A histidine on a loop of a bacterial mRNA interferase sat at the centre of this site, enclosed by side chains from both halves of an antibody Fv. Nothing here was measured at the bench: the structures and the effects of the edits were all computed.

The target sequence: MVIQRGDVFWAELALATGSAPAGRRPVVVIQRDAINQSRFNSVVVVPLTSQIQHAHVSGNVLLHKNEANLPRPSVARATHVMVVDKSDLREKIGTLTRERLEEIVEAVCWVIGRGTITLPHELDTNEPWE

The starting antibody: VH: QVQLQESGPGLVKPSETLSLTCTVSGFSIEGYELHWVRQAPGKGLEWLGVIITEETTLYNTPFTSRLTISVDTSKNQFSLKLSSVTAADTAVYYCARYYFQALSHWGQGTLVTVSS VL: EIVLTQSPDFQSVTPKEKVTITCRASQSVEGALHWYQQKPDQSPKLLIKHVYTLASGIPSRFSGSGSGTDFTLTINSLEAEDAATYYCQQDYTLLHTFGQGTKLEIK

Structure prediction before any mutation:
Amino acid sequence: MVIQRGDVFWAELALATGSAPAGRRPVVVIQRDAINQSRFNSVVVVPLTSQIQHAHVSGNVLLHKNEANLPRPSVARATHVMVVDKSDLREKIGTLTRERLEEIVEAVCWVIGRGTITLPHELDTNEPWE
Amino acid sequence: QVQLQESGPGLVKPSETLSLTCTVSGFSIEGYELHWVRQAPGKGLEWLGVIITEETTLYNTPFTSRLTISVDTSKNQFSLKLSSVTAADTAVYYCARYYFQALSHWGQGTLVTVSS
Amino acid sequence: EIVLTQSPDFQSVTPKEKVTITCRASQSVEGALHWYQQKPDQSPKLLIKHVYTLASGIPSRFSGSGSGTDFTLTINSLEAEDAATYYCQQDYTLLHTFGQGTKLEIK
């Protein structure tokens, strides 16, 4: 089974303890391909939900019906970024465009707190007055 | 490339329904959220609501009984209807696309005046 | 409802000066705070998203800072074209809100 960044898979999530969802749901692979192709058995994914009423809140990215062959509108919940085993990935649904993948990755970066400031290419403070 | 354009009557009588359309181009409106925002003359921006899918909308609390937002995907058009208008509803109305976690693209706005 | 309060409401500024505008949220918005610029008779334009990230095409003289409830927009060397009203906005909650705006005019 080939796993590539931006692929959308059905995943069979084994119930851990607590409130983790059980059973089948789509996930988006966000892990870089160098790691996907390695001997590393885990994959970093963002789970989807069909509960779309919060799509417009930061940390959520709406994917439309038929995007990446999705059977219905779905929300990628960056707040729920998680690790799964490669063996938990089942049927491939489709692949997101690079643009849409970047949107999800950007949401994940915000959630985990990148702390990036814009370093201005600003004028020198000693700039002479004319 | 990405464009939004509001249109509709510029004058609406009190107690009637304000009706606007937002025509979009340069992207598919399926899977992209559209928001409506208004601005009374000389005032700030007021968020009205969002349509997430044809079947899923959310409205700001003051407007829940008067506001309807809808979409016609075959025409790439969104619509806003605000019933029972008063002079307080006089404003420039904007549609805006929520994309990459912000309201990244805005229409030009259309002024609607509520007057007898 | 999360109320965003900007300060000042109005400022008359000289070109080349550093300008700061503040936005205070009534409760934490966890960095889901954005800035928009609106020039006279124009629609709003996205400047900064998620506190720090410049939107495409925005000059590097604009920057943002802050966390939690207190946020700042900075223009490091004001240009005449920056005369506009600036709004902060949050999308942390279901009901999005805008600050009341800060109007900058050139002296």
């Amino acid at each position: 089974m080939v796993i590539q960044r931006g692929d959308v898979f059905w995943a069979e999530l084994a119930l851990a303890t607590g409130s983790a969802p059980a059973g089948r749901r789509p996930v988006v692979v966000i892990q870089r391909d160098a790691i996907n192709q390695s001997r590393f058995n885990s994959v970093v994914v963002v789970p989807l939900t069909s509960q779309i009423q919060h799509a417009h809140v930061s940390g959520n990215v709406l994917l439309h019906k038929n995007e990446a062959n999705l059977p219905r509108p779905s929300v990628a919940r960056a707040t729920h970024v998680m690790v799964v085993d490669k063996s938990d990935l089942r049927e491939k649904i489709g692949t997101l465009t690079r643009e849409r993948l970047e949107e999800i990755v950007e949401a994940v970066c915000w959630v985990i707190g990148r702390g990036t400031i814009t370093l201005p290419h600003e004028l020198d403070t000693n700039e002479p007055w004319e | 490339q990405v464009q939004l354009q509001e249109s509709g009557p510029g004058l609406v009588k009190p107690s009637e329904t304000l009706s606007l359309t937002c025509t979009v181009s340069g992207f598919s409106i399926e899977g992209y959220e559209l928001h409506w925002v208004r601005q009374a003359p000389g005032k700030g921006l007021e968020w009205l609501g969002v349509i997430i899918t044809e079947e899923t909308t959310l409205y700001n609390t003051p407007f829940t009984s008067r506001l309807t937002i809808s979409v016609d995907t075959s025409k790439n058009q969104f619509s806003l209807k605000l019933s029972s208008v008063t002079a307080a509803d006089t404003a420039v109305y904007y549609c805006a696309r929520y994309y990459f976690q912000a309201l990244s693209h805005w229409g030009q706005g259309t002024l609607v005046t509520v007057s007898s | 409802e999360i109320v965003l309060t900007q300060s000042p409401d109005f400022q008359s500024v000289t070109p080349k000066e550093k300008v700061t505008i503040t936005c205070r949220a009534s409760q934490s918005v966890e960095g889901a705070l954005h800035w928009y610029q609106q020039k006279p008779d124009q629609s709003p334009k996205l400047l900064i998203k998620h506190v720090y990230t410049l939107a495409s095409g925005i000059p590097s003289r604009f920057s943002g800072s802050g966390s939690g409830t207190d946020f700042t927009l900075t223009i490091n060397s004001l240009e005449a074209e920056d005369a506009a009203t600036y709004y902060c906005q949050q999308d942390y909650t279901l009901l999005h809100t805008f600050g009341q705006g800060t109007k900058l005019e050139i002296k």

Numbering runs sequentially along each chain, without a standard antibody scheme. Antibody residues are marked VH or VL, and unmarked residues belong to the target.

That histidine was His56. In the starting model, VH Glu33, VH His35, VH Val50, VH Tyr98 and VL His96 all packed around it. Further along the same loop, Ser58 formed hydrogen bonds with VL. The other part of the site was helical, with Glu99, Glu102 and Glu103 facing CDR-H3, Glu106 forming a salt bridge with VL Lys49, and Trp110 resting against CDR-L1 and CDR-L2. Each design below was made from the best one so far, the incumbent, and compared with it.

The first design changed VL Glu30 to Tyr in CDR-L1, and predicted affinity fell sharply. The glutamate had only grazed Trp110. With tyrosine there, the antibody could not be placed reliably on the target, and so light an original contact did not explain so large a loss.

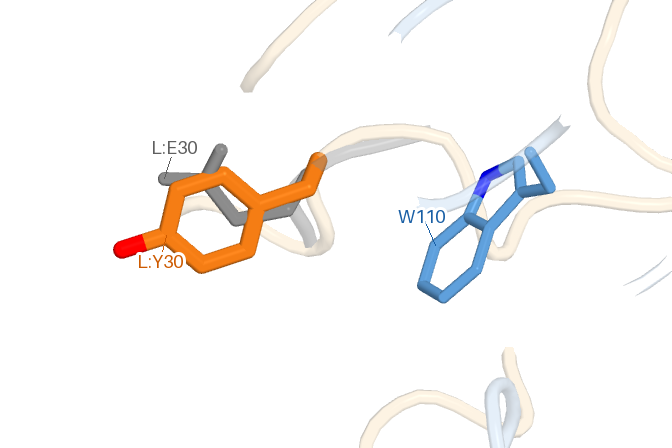
VL Glu30 to Tyr near Trp110, overlaid on the incumbent's pose, with the old side chain gray, the new one orange and the target blue. Dashes in these pictures mark polar contacts in a single prediction; a bond that most other predictions lack is treated as absent in the text.

Changing VH Tyr32 to Val in CDR-H1 brought a large predicted loss. The tyrosine had made only glancing contact with Leu62, and the variant gave no dependable pose. The aromatic ring may have supported the shape of its own loop in a way that a short, branched valine could not.

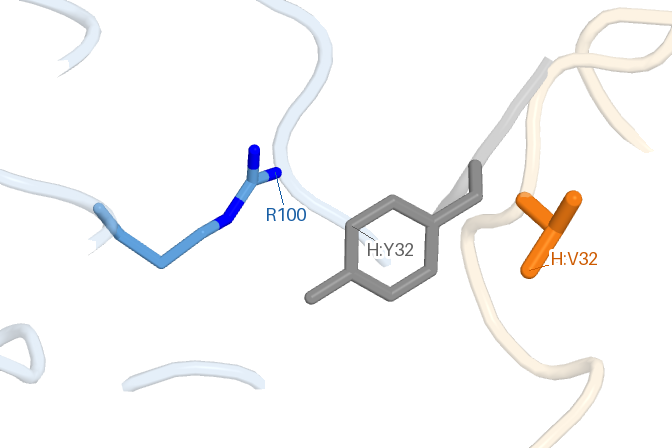
VH Tyr32 to Val, overlaid on the incumbent's pose, with Arg100 shown.

With VL His96 to Tyr in CDR-L3, predicted binding was improved, and this design became the incumbent. Both residues packed against His56 and hydrogen-bonded to its backbone. Elsewhere, VH Phe100 traded contact with Glu99 for contact with Glu106. Since the local interactions were of the same kind, the longer tyrosine may simply have filled the space better or made its hydrogen bond with better geometry.

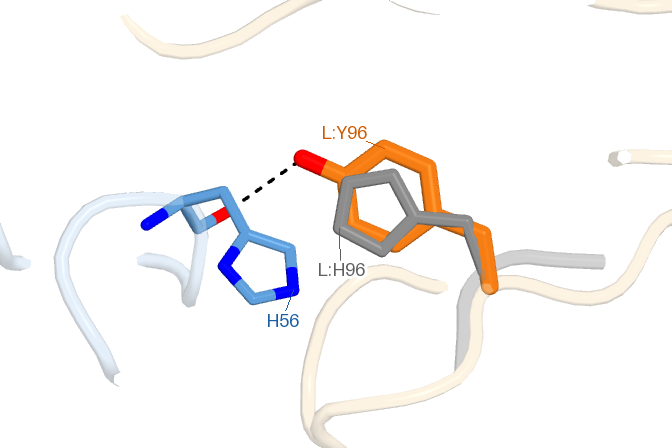
VL His96 to Tyr beside the target's His56.

At the same position, VL Tyr96 to Leu ranked far worse, so the tyrosine stayed. No trustworthy complex emerged. Leucine is hydrophobic, but it has neither a flat ring to lay against His56 nor a polar group to offer its backbone. Histidine and tyrosine have both, which suggested that one or both features mattered.

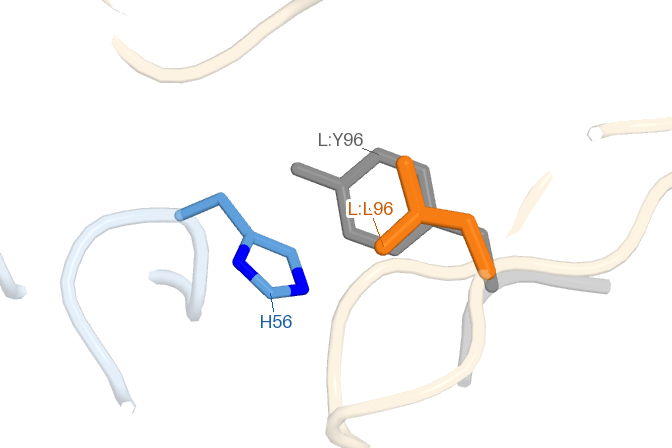
VL Tyr96 to Leu, with His56 drawn.

Nearby in CDR-L3, VL Leu94 to His was predicted to destabilize the complex severely. The leucine had packed against His54 while its backbone hydrogen-bonded to His56. The variant's placement was uncertain, but a polar imidazole was plausibly a poor substitute for that hydrophobic surface.

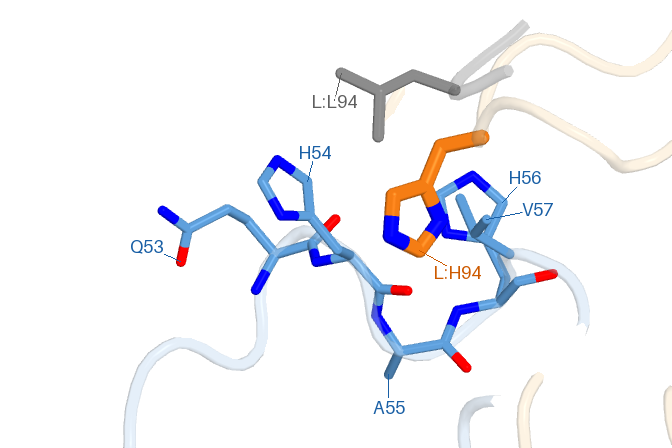
VL Leu94 to His, overlaid on the incumbent's pose beside the target stretch from Gln53 to Val57.

VL Leu94 to Glu greatly reduced predicted binding, and the leucine was kept. Again there was no reliable pose to inspect. A carboxylate is costly to strip of water, so this result fitted the idea that the spot beside His54 preferred a substantial nonpolar surface.

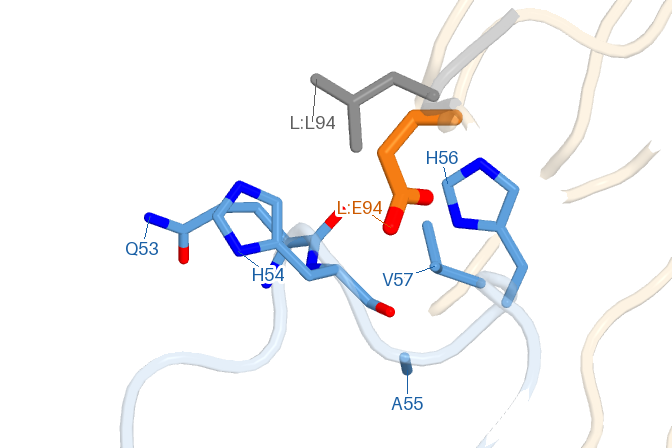
VL Leu94 to Glu, overlaid on the incumbent's pose, with His54, His56 and their neighbours.

When the edit was VL Ala32 to His in CDR-L1, predicted affinity dropped steeply. The small alanine had sat directly against Trp110, and there may have been no room for a ring. Crowding remained an inference, because the variant could not be positioned with confidence.

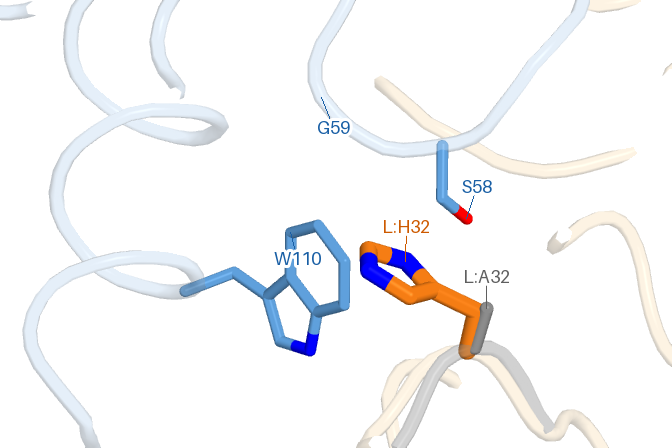
VL Ala32 to His, overlaid on the incumbent's pose near Ser58, Gly59 and Trp110.

VL Asp91 to Pro in CDR-L3 produced a predicted gain and was carried forward alongside VL Tyr96. The aspartate had packed against Ser58 and hydrogen-bonded to it through both side chain and backbone. Proline kept the bond between the two backbones and held Ser58 through its main chain alone.

The surroundings shifted too. VH Glu33 and VH His35 gained hydrogen bonds to His56, and VH Glu33 moved its packing from Ala55 to His64, while VH Val50 lost its packing with His56 and VL Leu94 with His54. Proline might have stiffened the loop, or the benefit might have come from removing a partly buried charge.

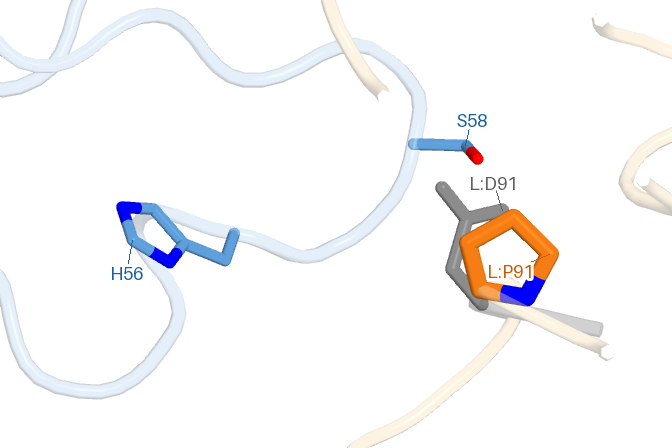
VL Asp91 to Pro, with His56 and Ser58.

After VL Pro91 to Ala, predicted binding was essentially unchanged, and the incumbent kept its proline. Alanine made the same backbone bonds to Ser58, although VL Gly31 lost its backbone hydrogen bond to Trp110. If alanine could serve about as well, the earlier gain probably owed more to losing aspartate than to acquiring a rigid ring.

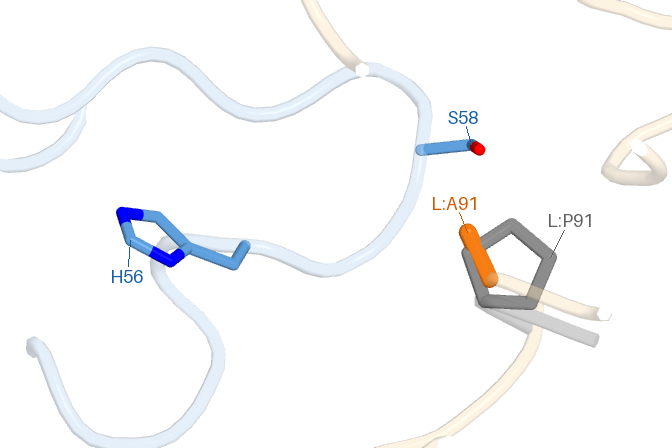
VL Pro91 to Ala beside His56 and Ser58.

The design carrying VL Leu94 to Tyr ranked about level with the incumbent and was not adopted. By this stage the leucine only brushed Gln53 and Val57. Tyrosine restored the packing with His54 and the backbone bond to His56. VH Val50 also returned to His56, among other added contacts, but VH Glu33 and VH His35 lost their hydrogen bonds to it, so the changes may have cancelled. Tyrosine's broad hydrophobic face could explain why it was tolerated where histidine and glutamate, tried in an earlier incumbent, were not.

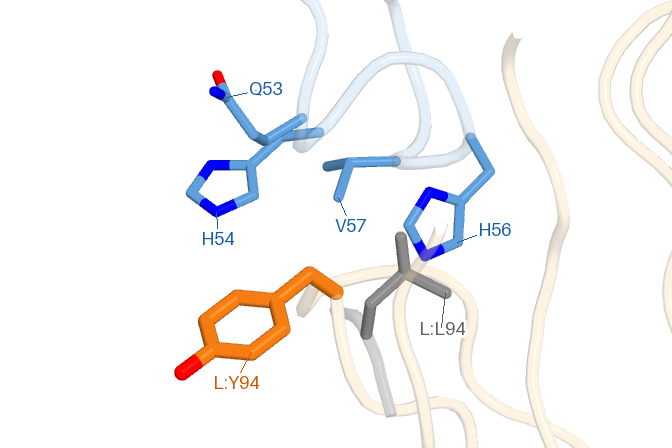
VL Leu94 to Tyr among Gln53, His54, His56 and Val57.

In CDR-H3, VH Gln101 to Arg caused a heavy predicted loss. The glutamine had hydrogen-bonded to the backbone of Gly59 and packed against Ala107, bridging the loop and helical parts of the site. The arginine variant yielded no credible pose. Although Glu103 and Glu106 offered negative charge nearby, the longer side chain probably could not fit where the neutral amide had.

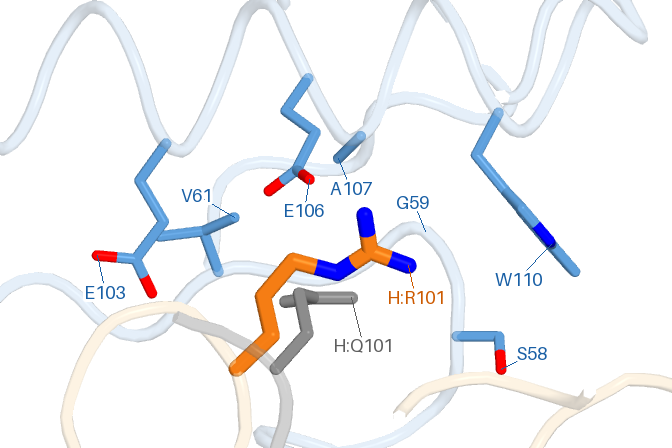
VH Gln101 to Arg, with target residues including Gly59, Glu103, Glu106 and Ala107.

Predicted affinity fell with VH His35 to Phe in CDR-H1, leaving the incumbent in place. The histidine had both packed against His56 and hydrogen-bonded to it, whereas phenylalanine only packed. VH Ile52 shifted from Ala55 to the target's own Ile52, and VL Leu94 regained His54. The missing polar group, the larger ring or both may have been responsible.

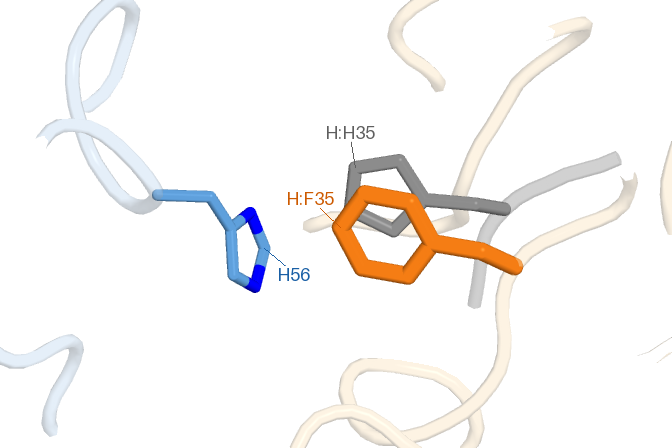
VH His35 to Phe next to His56.

In the same loop, VH Glu33 to Pro was predicted to stabilize the complex greatly, giving a new incumbent. The glutamate had hydrogen-bonded to His56 and packed against it, Leu62 and His64. Proline lay against Ala55, His56 and Leu62, and the residues before it engaged as well: VH Glu30 packed against His64, VH Tyr32 against Arg100, and the backbone of VH Gly31 hydrogen-bonded to Arg100.

This gain came even though both VH position 33 and VH His35 lost their hydrogen bonds to His56. A compact, uncharged ring likely suited the patch formed by Ala55 and Leu62 and let CDR-H1 settle closer.

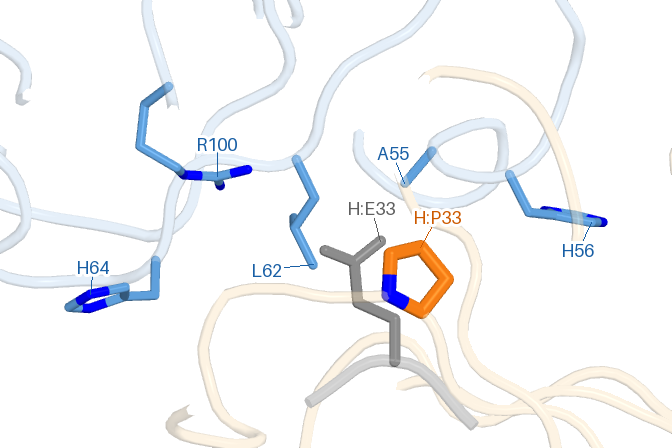
VH Glu33 to Pro, with Ala55, His56, Leu62, His64 and Arg100.

VH Tyr98 to Leu in CDR-H3 made little difference to predicted binding, and the tyrosine was retained. Leucine still packed against His56 but gave up the hydrogen bonds to the backbones of Val57 and Asn60, and VH Tyr99 lost its packing with Glu103. Those bonds apparently added little, perhaps because they only replaced bonds to water.

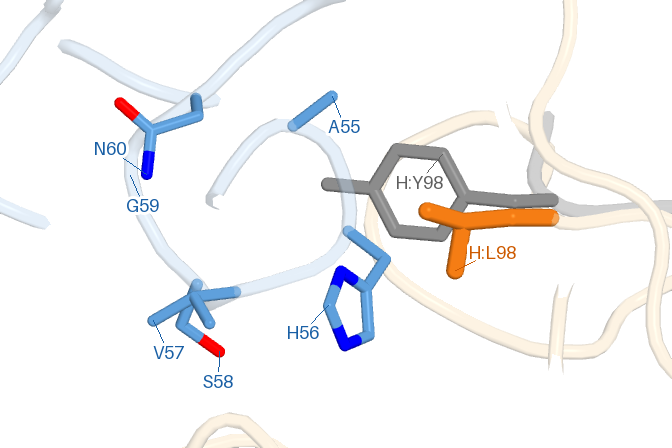
VH Tyr98 to Leu beside the target stretch from Ala55 to Asn60.

The best design overall combined VL His96 to Tyr, VL Asp91 to Pro and VH Glu33 to Pro. It ranked far better than the start, and its interface was modelled with confidence.

Its sequence: VH: QVQLQESGPGLVKPSETLSLTCTVSGFSIEGYPLHWVRQAPGKGLEWLGVIITEETTLYNTPFTSRLTISVDTSKNQFSLKLSSVTAADTAVYYCARYYFQALSHWGQGTLVTVSS VL: EIVLTQSPDFQSVTPKEKVTITCRASQSVEGALHWYQQKPDQSPKLLIKHVYTLASGIPSRFSGSGSGTDFTLTINSLEAEDAATYYCQQPYTLLYTFGQGTKLEIK

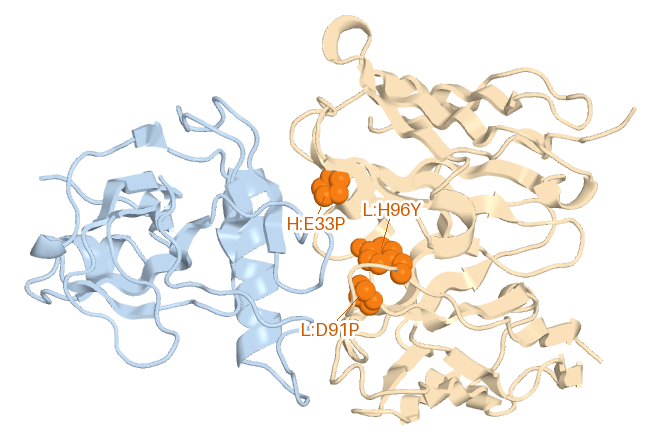
The final complex, with the target pale blue, the antibody pale orange and side chains that differ from the start as orange spheres.

For this target, the predictions favored a close, largely uncharged enclosure around His56: proline at VH 33, histidine over phenylalanine at VH 35, and tyrosine at VL 96 to pack and reach the target's backbone. Leucine or tyrosine served at both VH 98 and VL 94. At VL 91 they favored a small nonpolar residue that left Ser58 to the backbone. Toward the helical surface, they favored keeping glutamine at VH 101 and a small alanine at VL 32 against Trp110.

The choices to avoid, by the same predictions, were acidic side chains at VH 33, VL 91 and VL 94, histidine at VL 32 or VL 94, leucine at VL 96 and arginine at VH 101. VH Tyr32 and VL Glu30 also deserved caution, since the one replacement tried at each was costly despite how lightly they first touched the target.